Nanobody variants against a Burkholderiales XRE-family regulator

The target is a putative transcriptional regulator of the XRE family from Burkholderiales.

Target sequence: MSTFSLALPDEICRELGQRVHDRRVGMNLPASELAARIGVSHRTVLRFEATGKCTLDTFVKILEALGAIEDLQPVLAAPVQSVAEMRERATASTRKRAYRKRTNP

Starting nanobody, numbered sequentially rather than by an antibody scheme: EVQLVESGGGLVQPGGSLRLSCAASGFNFSYWRMSWVRQAPGKGLEWIGRISSSGYAKYNPSLKSLVTISRDNSKNTLYLQMNSLRAEDTATYYCARDALFDPGAFDIWGQGTTVTVSS

In silico complex, binder last:
């Protein structure tokens, strides 16, 4: 399903569930580990992957855990209308620090 | 097995441009958020920016006007375009895979490629 504008809401949800499943498996991440890291039951993750049904809060946590949260940034974003607004968005994104993980277990 | 290999570094004159590449292997590159990080001689690590699996990039604002990060998932390659280079941009440039569950941490690093900006 490549075009959301032609899909029913239930079909969109199932597609998103499938996309999470494919990404999680492609990253070699067990569903139980994902569930533990975001504070939900293992069944909650599996149900979402199968049906696309979960709370919005859970969906956001899944995206954060998979490193995909930035893909929500343009969803329903207001048009940028001022230099101050653009500066605030850029400043908020710059607080990250870099460090190196030393060894593989 | 899991590797990131940077290339494209070298000597460039002030005001010049350079494109660095990072070849990924041994993991499913297209699913992973990736970052560029640099380290000037005698200094700490400085995060340049990151790019999501779908191509949405975020940048260190002090470098935003100078850099563009892109990726080609079909070639398992990450890119860093740098423009208007100055002597202060002399550094070793690393690509890195963003760690899961720990924002700002990186679990796989390349060996780095050295960029020297000198007249």
């Amino acid at each position: 399903m490549s075009t959301f504008s032609l899909a029913l809401p239930d079909e969109i949800c199932r597609e998103l569930g499938q996309r999470v499943h494919d990404r999680r498996v492609g990253m070699n991440l067990p569903a139980s580990e994902l569930a533990a890291r975001i504070g939900v039951s293992h069944r909650t993750v599996l149900r979402f992957e199968a049906t696309g049904k979960c709370t919005l809060d859970t969906f956001v946590k899944i995206l954060e855990a998979l490193g995909a949260i930035e893909d929500l940034q343009p969803v329903l974003a207001a048009p940028v209308q001022s230099v101050a607004e653009m500066r605030e968005r850029a400043t908020a994104s710059t607080r990250k620090r870099a460090y190196r993980k030393r060894t593989n277990p | 097995e899991v590797q990131l290999v940077e290339s494209g570094g070298g000597l460039v004159q002030p005001g010049g441009s350079l494109r660095l590449s990072c070849a990924a292997s041994g993991f499913n590159f297209s699913y992973w958020r990736m970052s560029w990080v640099r380290q000037a001689p005698g200094k700490g690590l400085e995060w340049i920016g990151r790019i999501s699996s779908s191509g949405y990039a975020k940048y260190n604002p002090s470098l935003k006007s100078l850099v563009t990060i892109s990726r080609d998932n079909s070639k398992n390659t990450l890119y860093l375009q740098m423009n208007s280079l100055r002597a202060e941009d002399t550094a070793t440039y690393y690509c890195a895979r963003d760690a899961l569950f720990d924002p700002g941490a990186f679990d796989i690093w390349g060996q780095g490629t050295t960029v020297t900006v000198s007249s």

All structures and binding outcomes here are computed predictions, not measurements.

1. The L100I mutant should bind the target less tightly than the incumbent, which is the starting design. L100, in the binder's CDR3, rests against target M27, L29 and L66. The mutant has no reliable modelled placement, so its contacts are unknown. Isoleucine is similarly hydrophobic but branches nearer the backbone, which may suit this version of the loop less well.

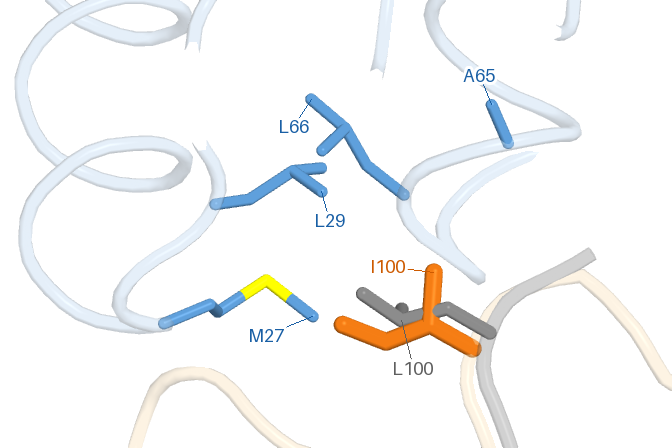
L100I beside target M27, L29, A65 and L66, with the old side chain gray, the new one orange and target residues blue. In every panel, a dashed line is a polar contact in that particular model; the discussion ignores those that don't recur across predictions.

2. F101H is worth a look because it is predicted to impair binding severely. Binder F101, also in CDR3, lies against target L29, E33, R37 and A65. Histidine keeps a ring but is smaller and more polar, and probably covers the nonpolar parts of these residues poorly. The mutant cannot be placed with confidence.

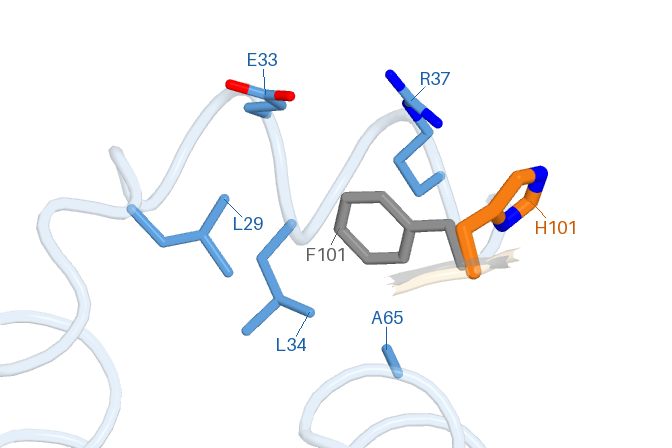
F101H laid onto the incumbent's pose, near target L29, E33, R37 and A65.

3. For the L100I+G104N mutant, the modelled interface binds worse than the incumbent's. Besides altering the contact with target M27, L29 and L66, it replaces a CDR3 glycine that only grazes target R97 and Y99. No dependable pose emerges. L100I already loses alone, and G104N does not rescue it.

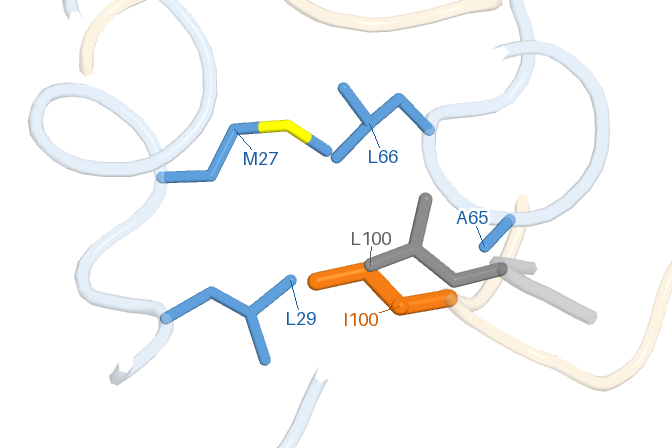
The L100I mutation of this pair, with target M27, L29, A65 and L66.

4. F101L, within the binding loop CDR3, disfavors predicted binding relative to the incumbent. Leucine is hydrophobic but lacks the broad, flat ring that spans target L29, E33, R37 and A65. Its own contacts are uncertain, but the loss suggests that hydrophobicity alone is not enough here.

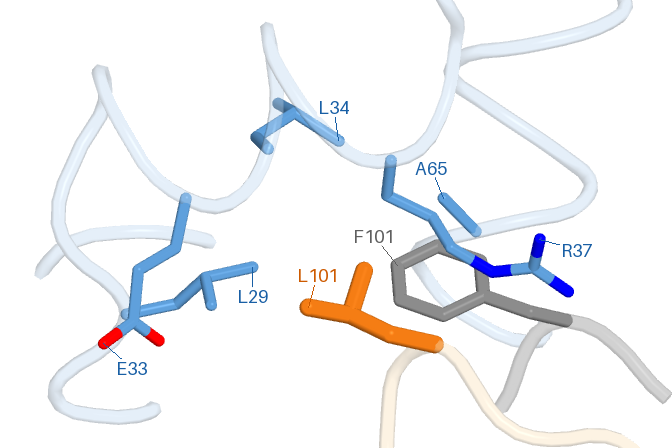
F101L among target L29, E33, L34, R37 and A65.

5. With Y56G+F101Y, the binder is expected to grip the target far worse than the incumbent. Y56G removes a CDR2 ring that leans on target E70 and Q73, while F101Y adds a hydroxyl to the ring beside target L29 and A65. Lost packing or a poorly accommodated hydroxyl could be responsible, but the mutations are not separated and the pose is unresolved.

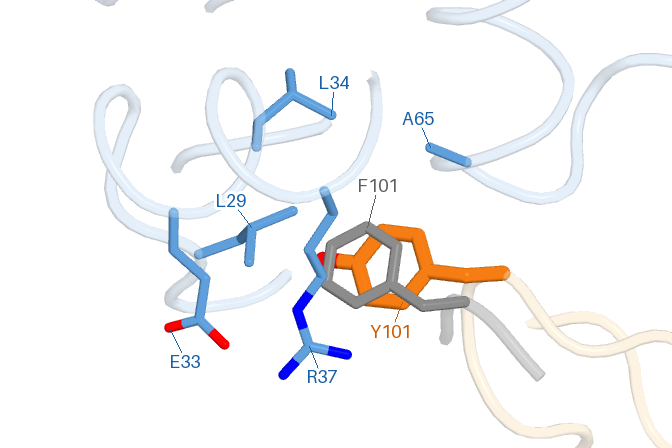
The F101Y mutation of this pair, with target L29, E33, R37 and A65.

6. D98V+L100I: predicted binding improves greatly over the incumbent, and both mutations are carried forward. Binder position 98, in CDR3, has no persistent target contact as either aspartate or valine. I100 keeps target M27 and L29 but gives up L66. Elsewhere, binder N28 now packs against target G26 and hydrogen bonds to its backbone, while binder R33 and R50 lose their salt bridges to target E70. Since L100I alone loses, D98V makes the difference in this pair, perhaps by replacing a charge with a side chain that better supports the loop. Whether isoleucine beats leucine alongside V98 is untested.

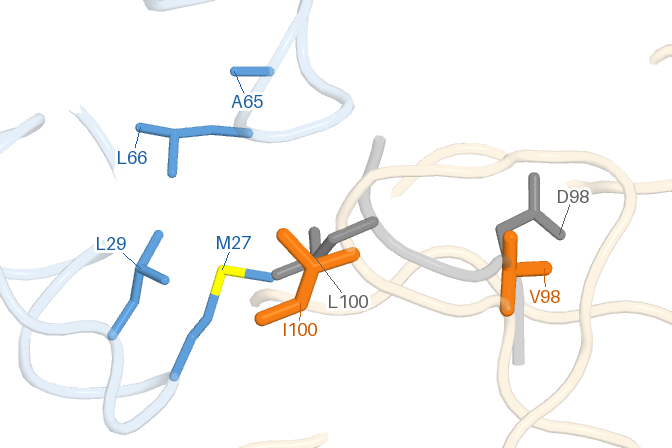
D98V+L100I, with target M27, L29, A65 and L66.

7. The Y31H+A105G mutant should bind far less tightly than the new incumbent. Binder Y31, in CDR1, covers target D22, R23, G26 and M27 along a helix, whereas A105 in CDR3 has no lasting contact. Histidine may cover that helix less fully, and glycine may loosen the loop. The mutant's placement is unreliable, and neither mutation can be blamed alone.

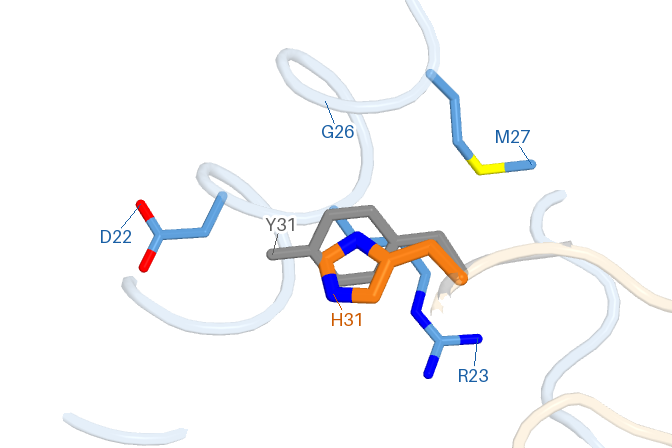
Y31H laid onto the incumbent's pose, beside target D22, R23, G26 and M27.

8. A99S+F106W merits attention because it is computed to weaken binding relative to the incumbent. Neither CDR3 position holds a steady target contact before or after, yet the binder shifts on the target. Added polarity or bulk may reshape the loop, but direct contacts do not explain the loss.

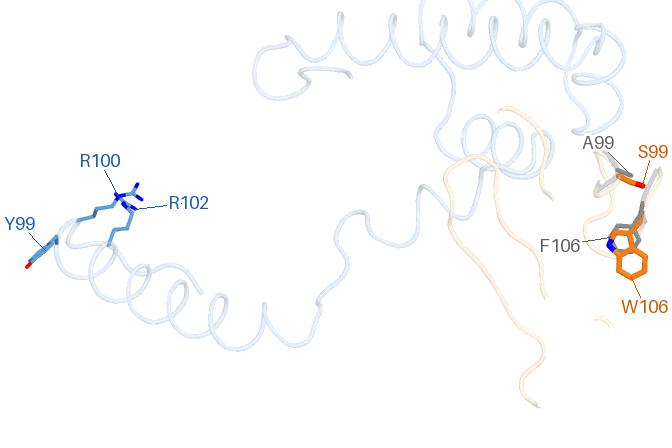
Binder mutations A99S+F106W, with the target's Y99, R100 and R102.

9. For the F101R mutant, the predicted interface is far weaker than the incumbent's. Binder F101 now sits against target L29, R37 and A65, and its backbone hydrogen bonds to R37. Arginine brings a flexible, positively charged chain to nonpolar residues and another arginine, a likely mismatch. No trustworthy pose is found.

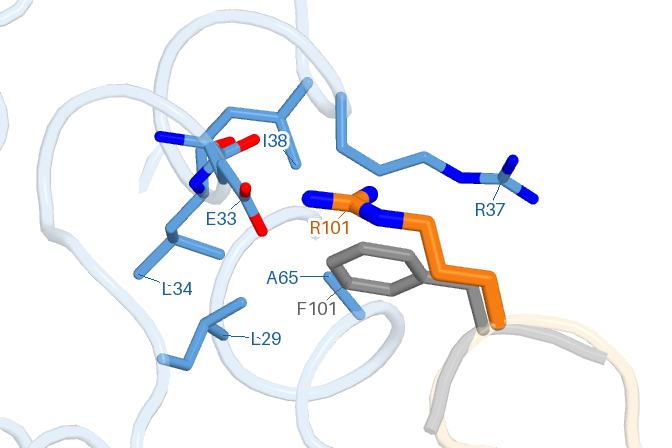
F101R laid onto the incumbent's pose, near target L29, E33, R37, I38 and A65.

10. With Y31H+R33H, the binder is predicted to hold the target far less well than the incumbent. Both CDR1 mutations shorten contacting side chains: Y31 spans target D22, R23, G26 and M27, and R33 meets target G67. The new contacts cannot be assigned. Both mutants containing Y31H lose heavily, which casts suspicion on it without isolating it.

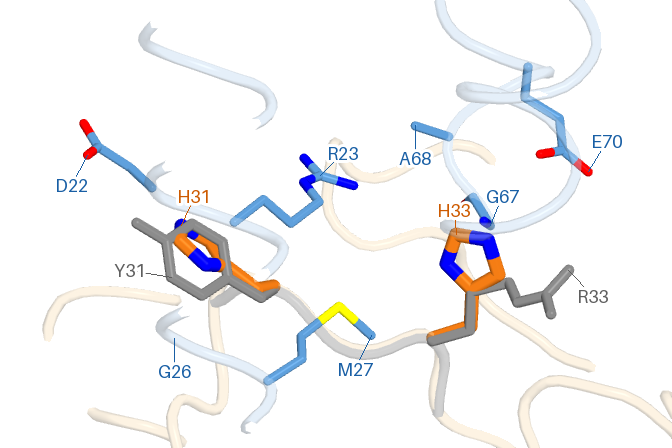
Y31H+R33H laid onto the incumbent's pose, with target D22, R23, G26, M27, G67 and E70.

11. V98I+F101L, within CDR3, strongly disfavors modelled binding compared with the incumbent. It enlarges a residue with no steady target contact and removes the ring lying on target L29, R37 and A65, leaving the pose uncertain. F101L also loses alone in the starting design, so it plausibly contributes, while the share of V98I is unknown.

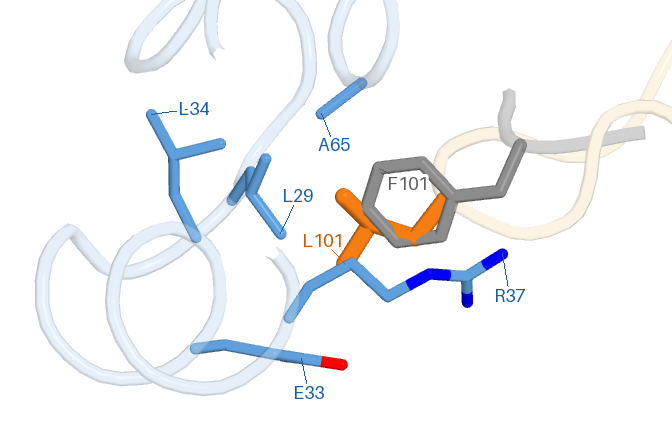
The F101L mutation of this pair, with target L29, E33, R37 and A65.

12. A57T: predicted binding improves over the incumbent, and the mutation is carried forward with D98V+L100I. This CDR2 position makes no sustained target contact with either side chain, so contacts do not explain the gain. Threonine might steady the stretch bearing binder S54 and Y56, which do meet the target.

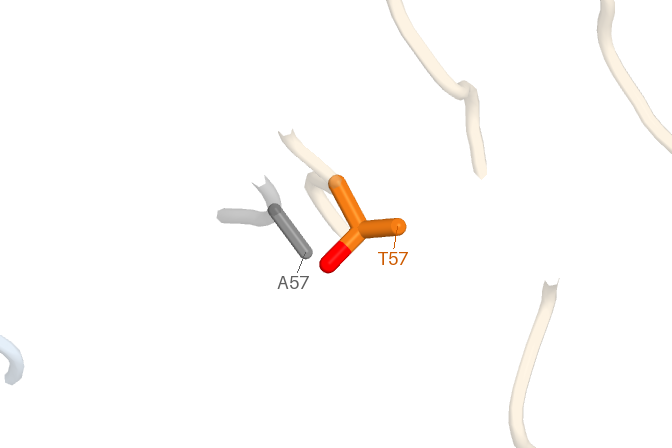
A57T, with no target residue close enough to be drawn.

13. The K58N mutant should bind far less tightly than the updated incumbent. Binder K58, in CDR2, has no regular partner on the target, and the mutant lacks a credible pose. Contacts leave the loss unexplained, though a change in local conformation or charge is possible.

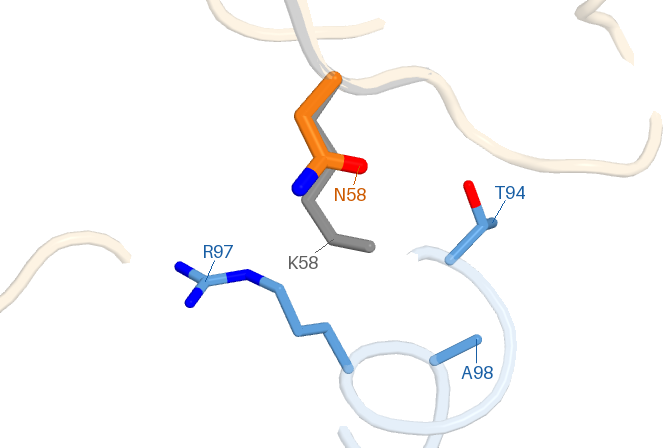
K58N laid onto the incumbent's pose, with target T94, R97 and A98.

14. S54G is of interest because it is expected to impair binding greatly relative to the incumbent. Binder S54, in CDR2, hydrogen bonds to target D71. Glycine only brushes that aspartate, and the binder moves. The serine hydroxyl is a natural donor to a carboxylate and probably helps anchor the loop, although glycine's flexibility may also matter.

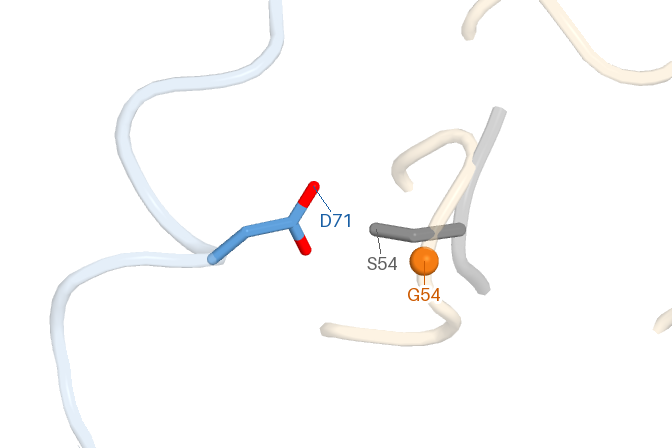
S54G beside target D71.

15. For the W32V+S53W mutant, the computed interface binds far worse than the incumbent's. Binder W32 rests on target M27, and S53 hydrogen bonds to target R23. Valine offers the methionine less surface, while tryptophan may crowd the arginine and break the bond. Either could matter, and no reliable pose distinguishes them.

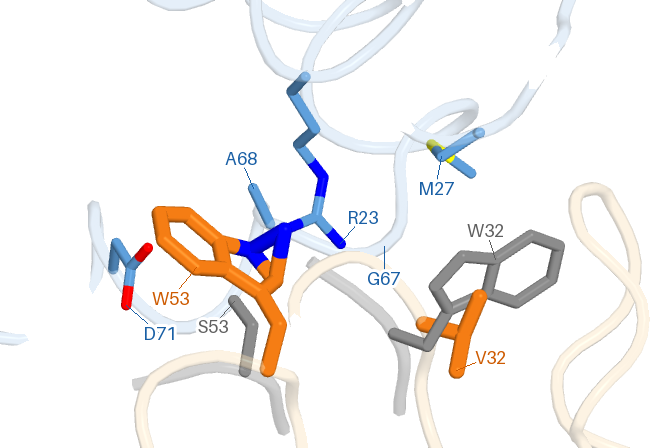
W32V+S53W, with target R23, M27, G67, A68 and D71.

16. F101Q, in the binder's CDR3, strongly disfavors predicted binding against the incumbent. F101 meets target L29, E33, R37 and A65, with its backbone bonded to R37. Glutamine could in principle keep that bond, so the missing ring and added polarity are likelier causes. Where the mutant sits is uncertain.

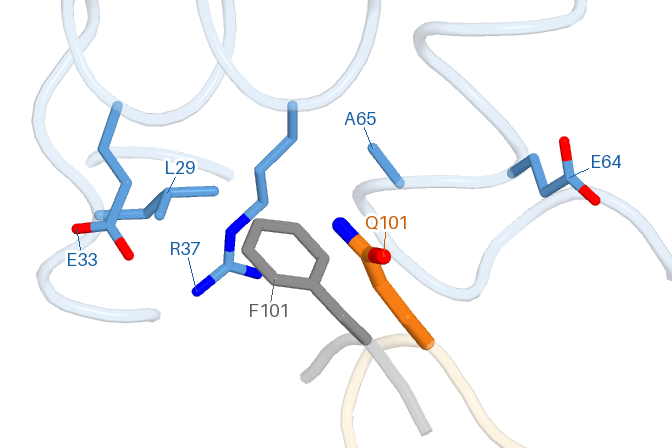
F101Q among target L29, E33, R37, E64 and A65.

17. With I100R+A105V, the binder is expected to grip far worse than the incumbent. Binder I100 touches target M27 and L29, a hydrophobic pair that probably accommodates a charge poorly. A105 has no stable target contact, but valine there could disturb CDR3. The pose is unresolved and the two effects cannot be separated.

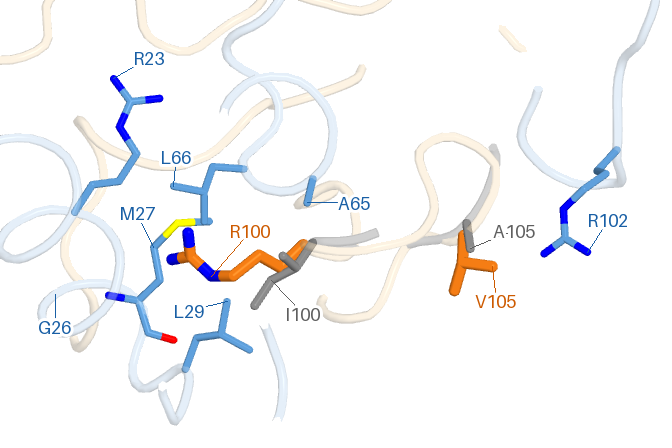
I100R+A105V laid onto the incumbent's pose, with target M27, L29, L66 and R102.

18. W32F+F101N: predicted binding deteriorates sharply versus the incumbent. The ring against target M27 shrinks, and the ring against target L29, E33, R37 and A65 becomes a small amide. No convincing pose results. The loss fits the other replacements of binder F101, so it says little about W32F alone.

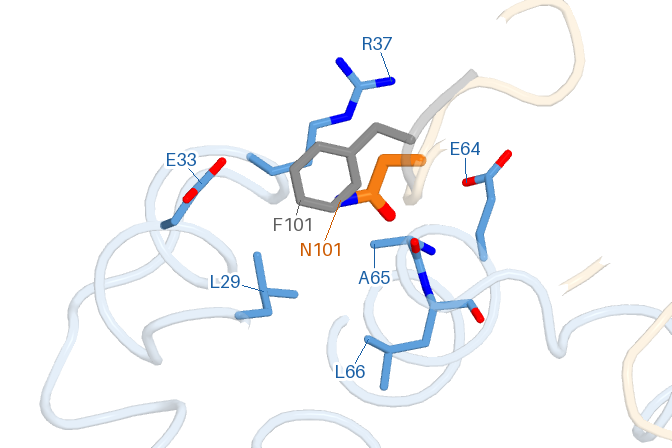
F101N laid onto the incumbent's pose, near target L29, E33, R37 and A65.

19. The K58P+G104S mutant should bind far less tightly than the incumbent. Neither binder residue is in steady contact with the target, and the mutant cannot be placed reliably. Contacts offer no explanation, although introducing proline and removing glycine both restrict the backbone and could distort CDR2 or CDR3.

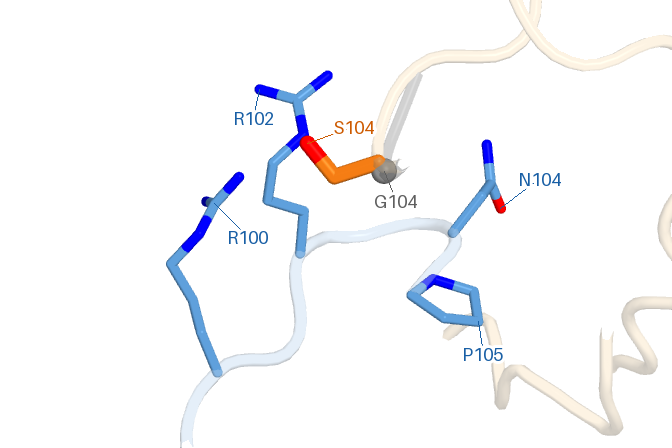
G104S laid onto the incumbent's pose, with the target's R100, R102, N104 and P105.

The best design overall is mutant 12, which carries A57T+D98V+L100I. It is predicted to bind far better than the start, with moderate confidence in its modelled interface.

Final sequence: EVQLVESGGGLVQPGGSLRLSCAASGFNFSYWRMSWVRQAPGKGLEWIGRISSSGYTKYNPSLKSLVTISRDNSKNTLYLQMNSLRAEDTATYYCARVAIFDPGAFDIWGQGTTVTVSS

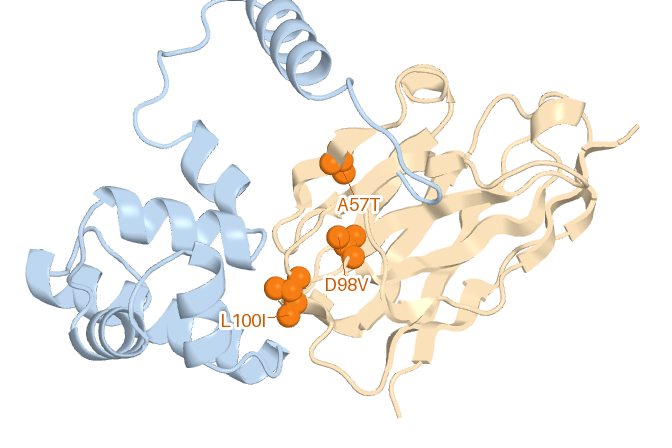
The final complex, with the target pale blue, the binder pale orange and side chains that differ from the start as orange spheres.

The predictions favor a binder that covers the hydrophobic patch around target M27 and L29. At binder position 101 they favor phenylalanine, which reaches target L29, E33, R37 and A65; every mutant replacing it loses. Position 100 appears to suit an aliphatic side chain, while the aromatic Y31 and W32 also cover target M27, though these two are changed only alongside other mutations.

Around that patch, the favored design hydrogen bonds through small polar side chains: binder N28 to the target G26 backbone, S53 to target R23 and S54 to target D71, the last having the most direct support. Binder R33 and Y56 add packing against target G67 and E70, respectively, and salt bridges to E70 appear dispensable. Away from direct contact, the predictions favor binder V98 alongside I100, threonine at 57 and retention of K58. They argue against polar, charged or smaller residues at 101 and against glycine at 54. Less certainly, because the evidence comes from paired mutations, they also disfavor histidine at 31, bulk at 53 and a positive charge at 100.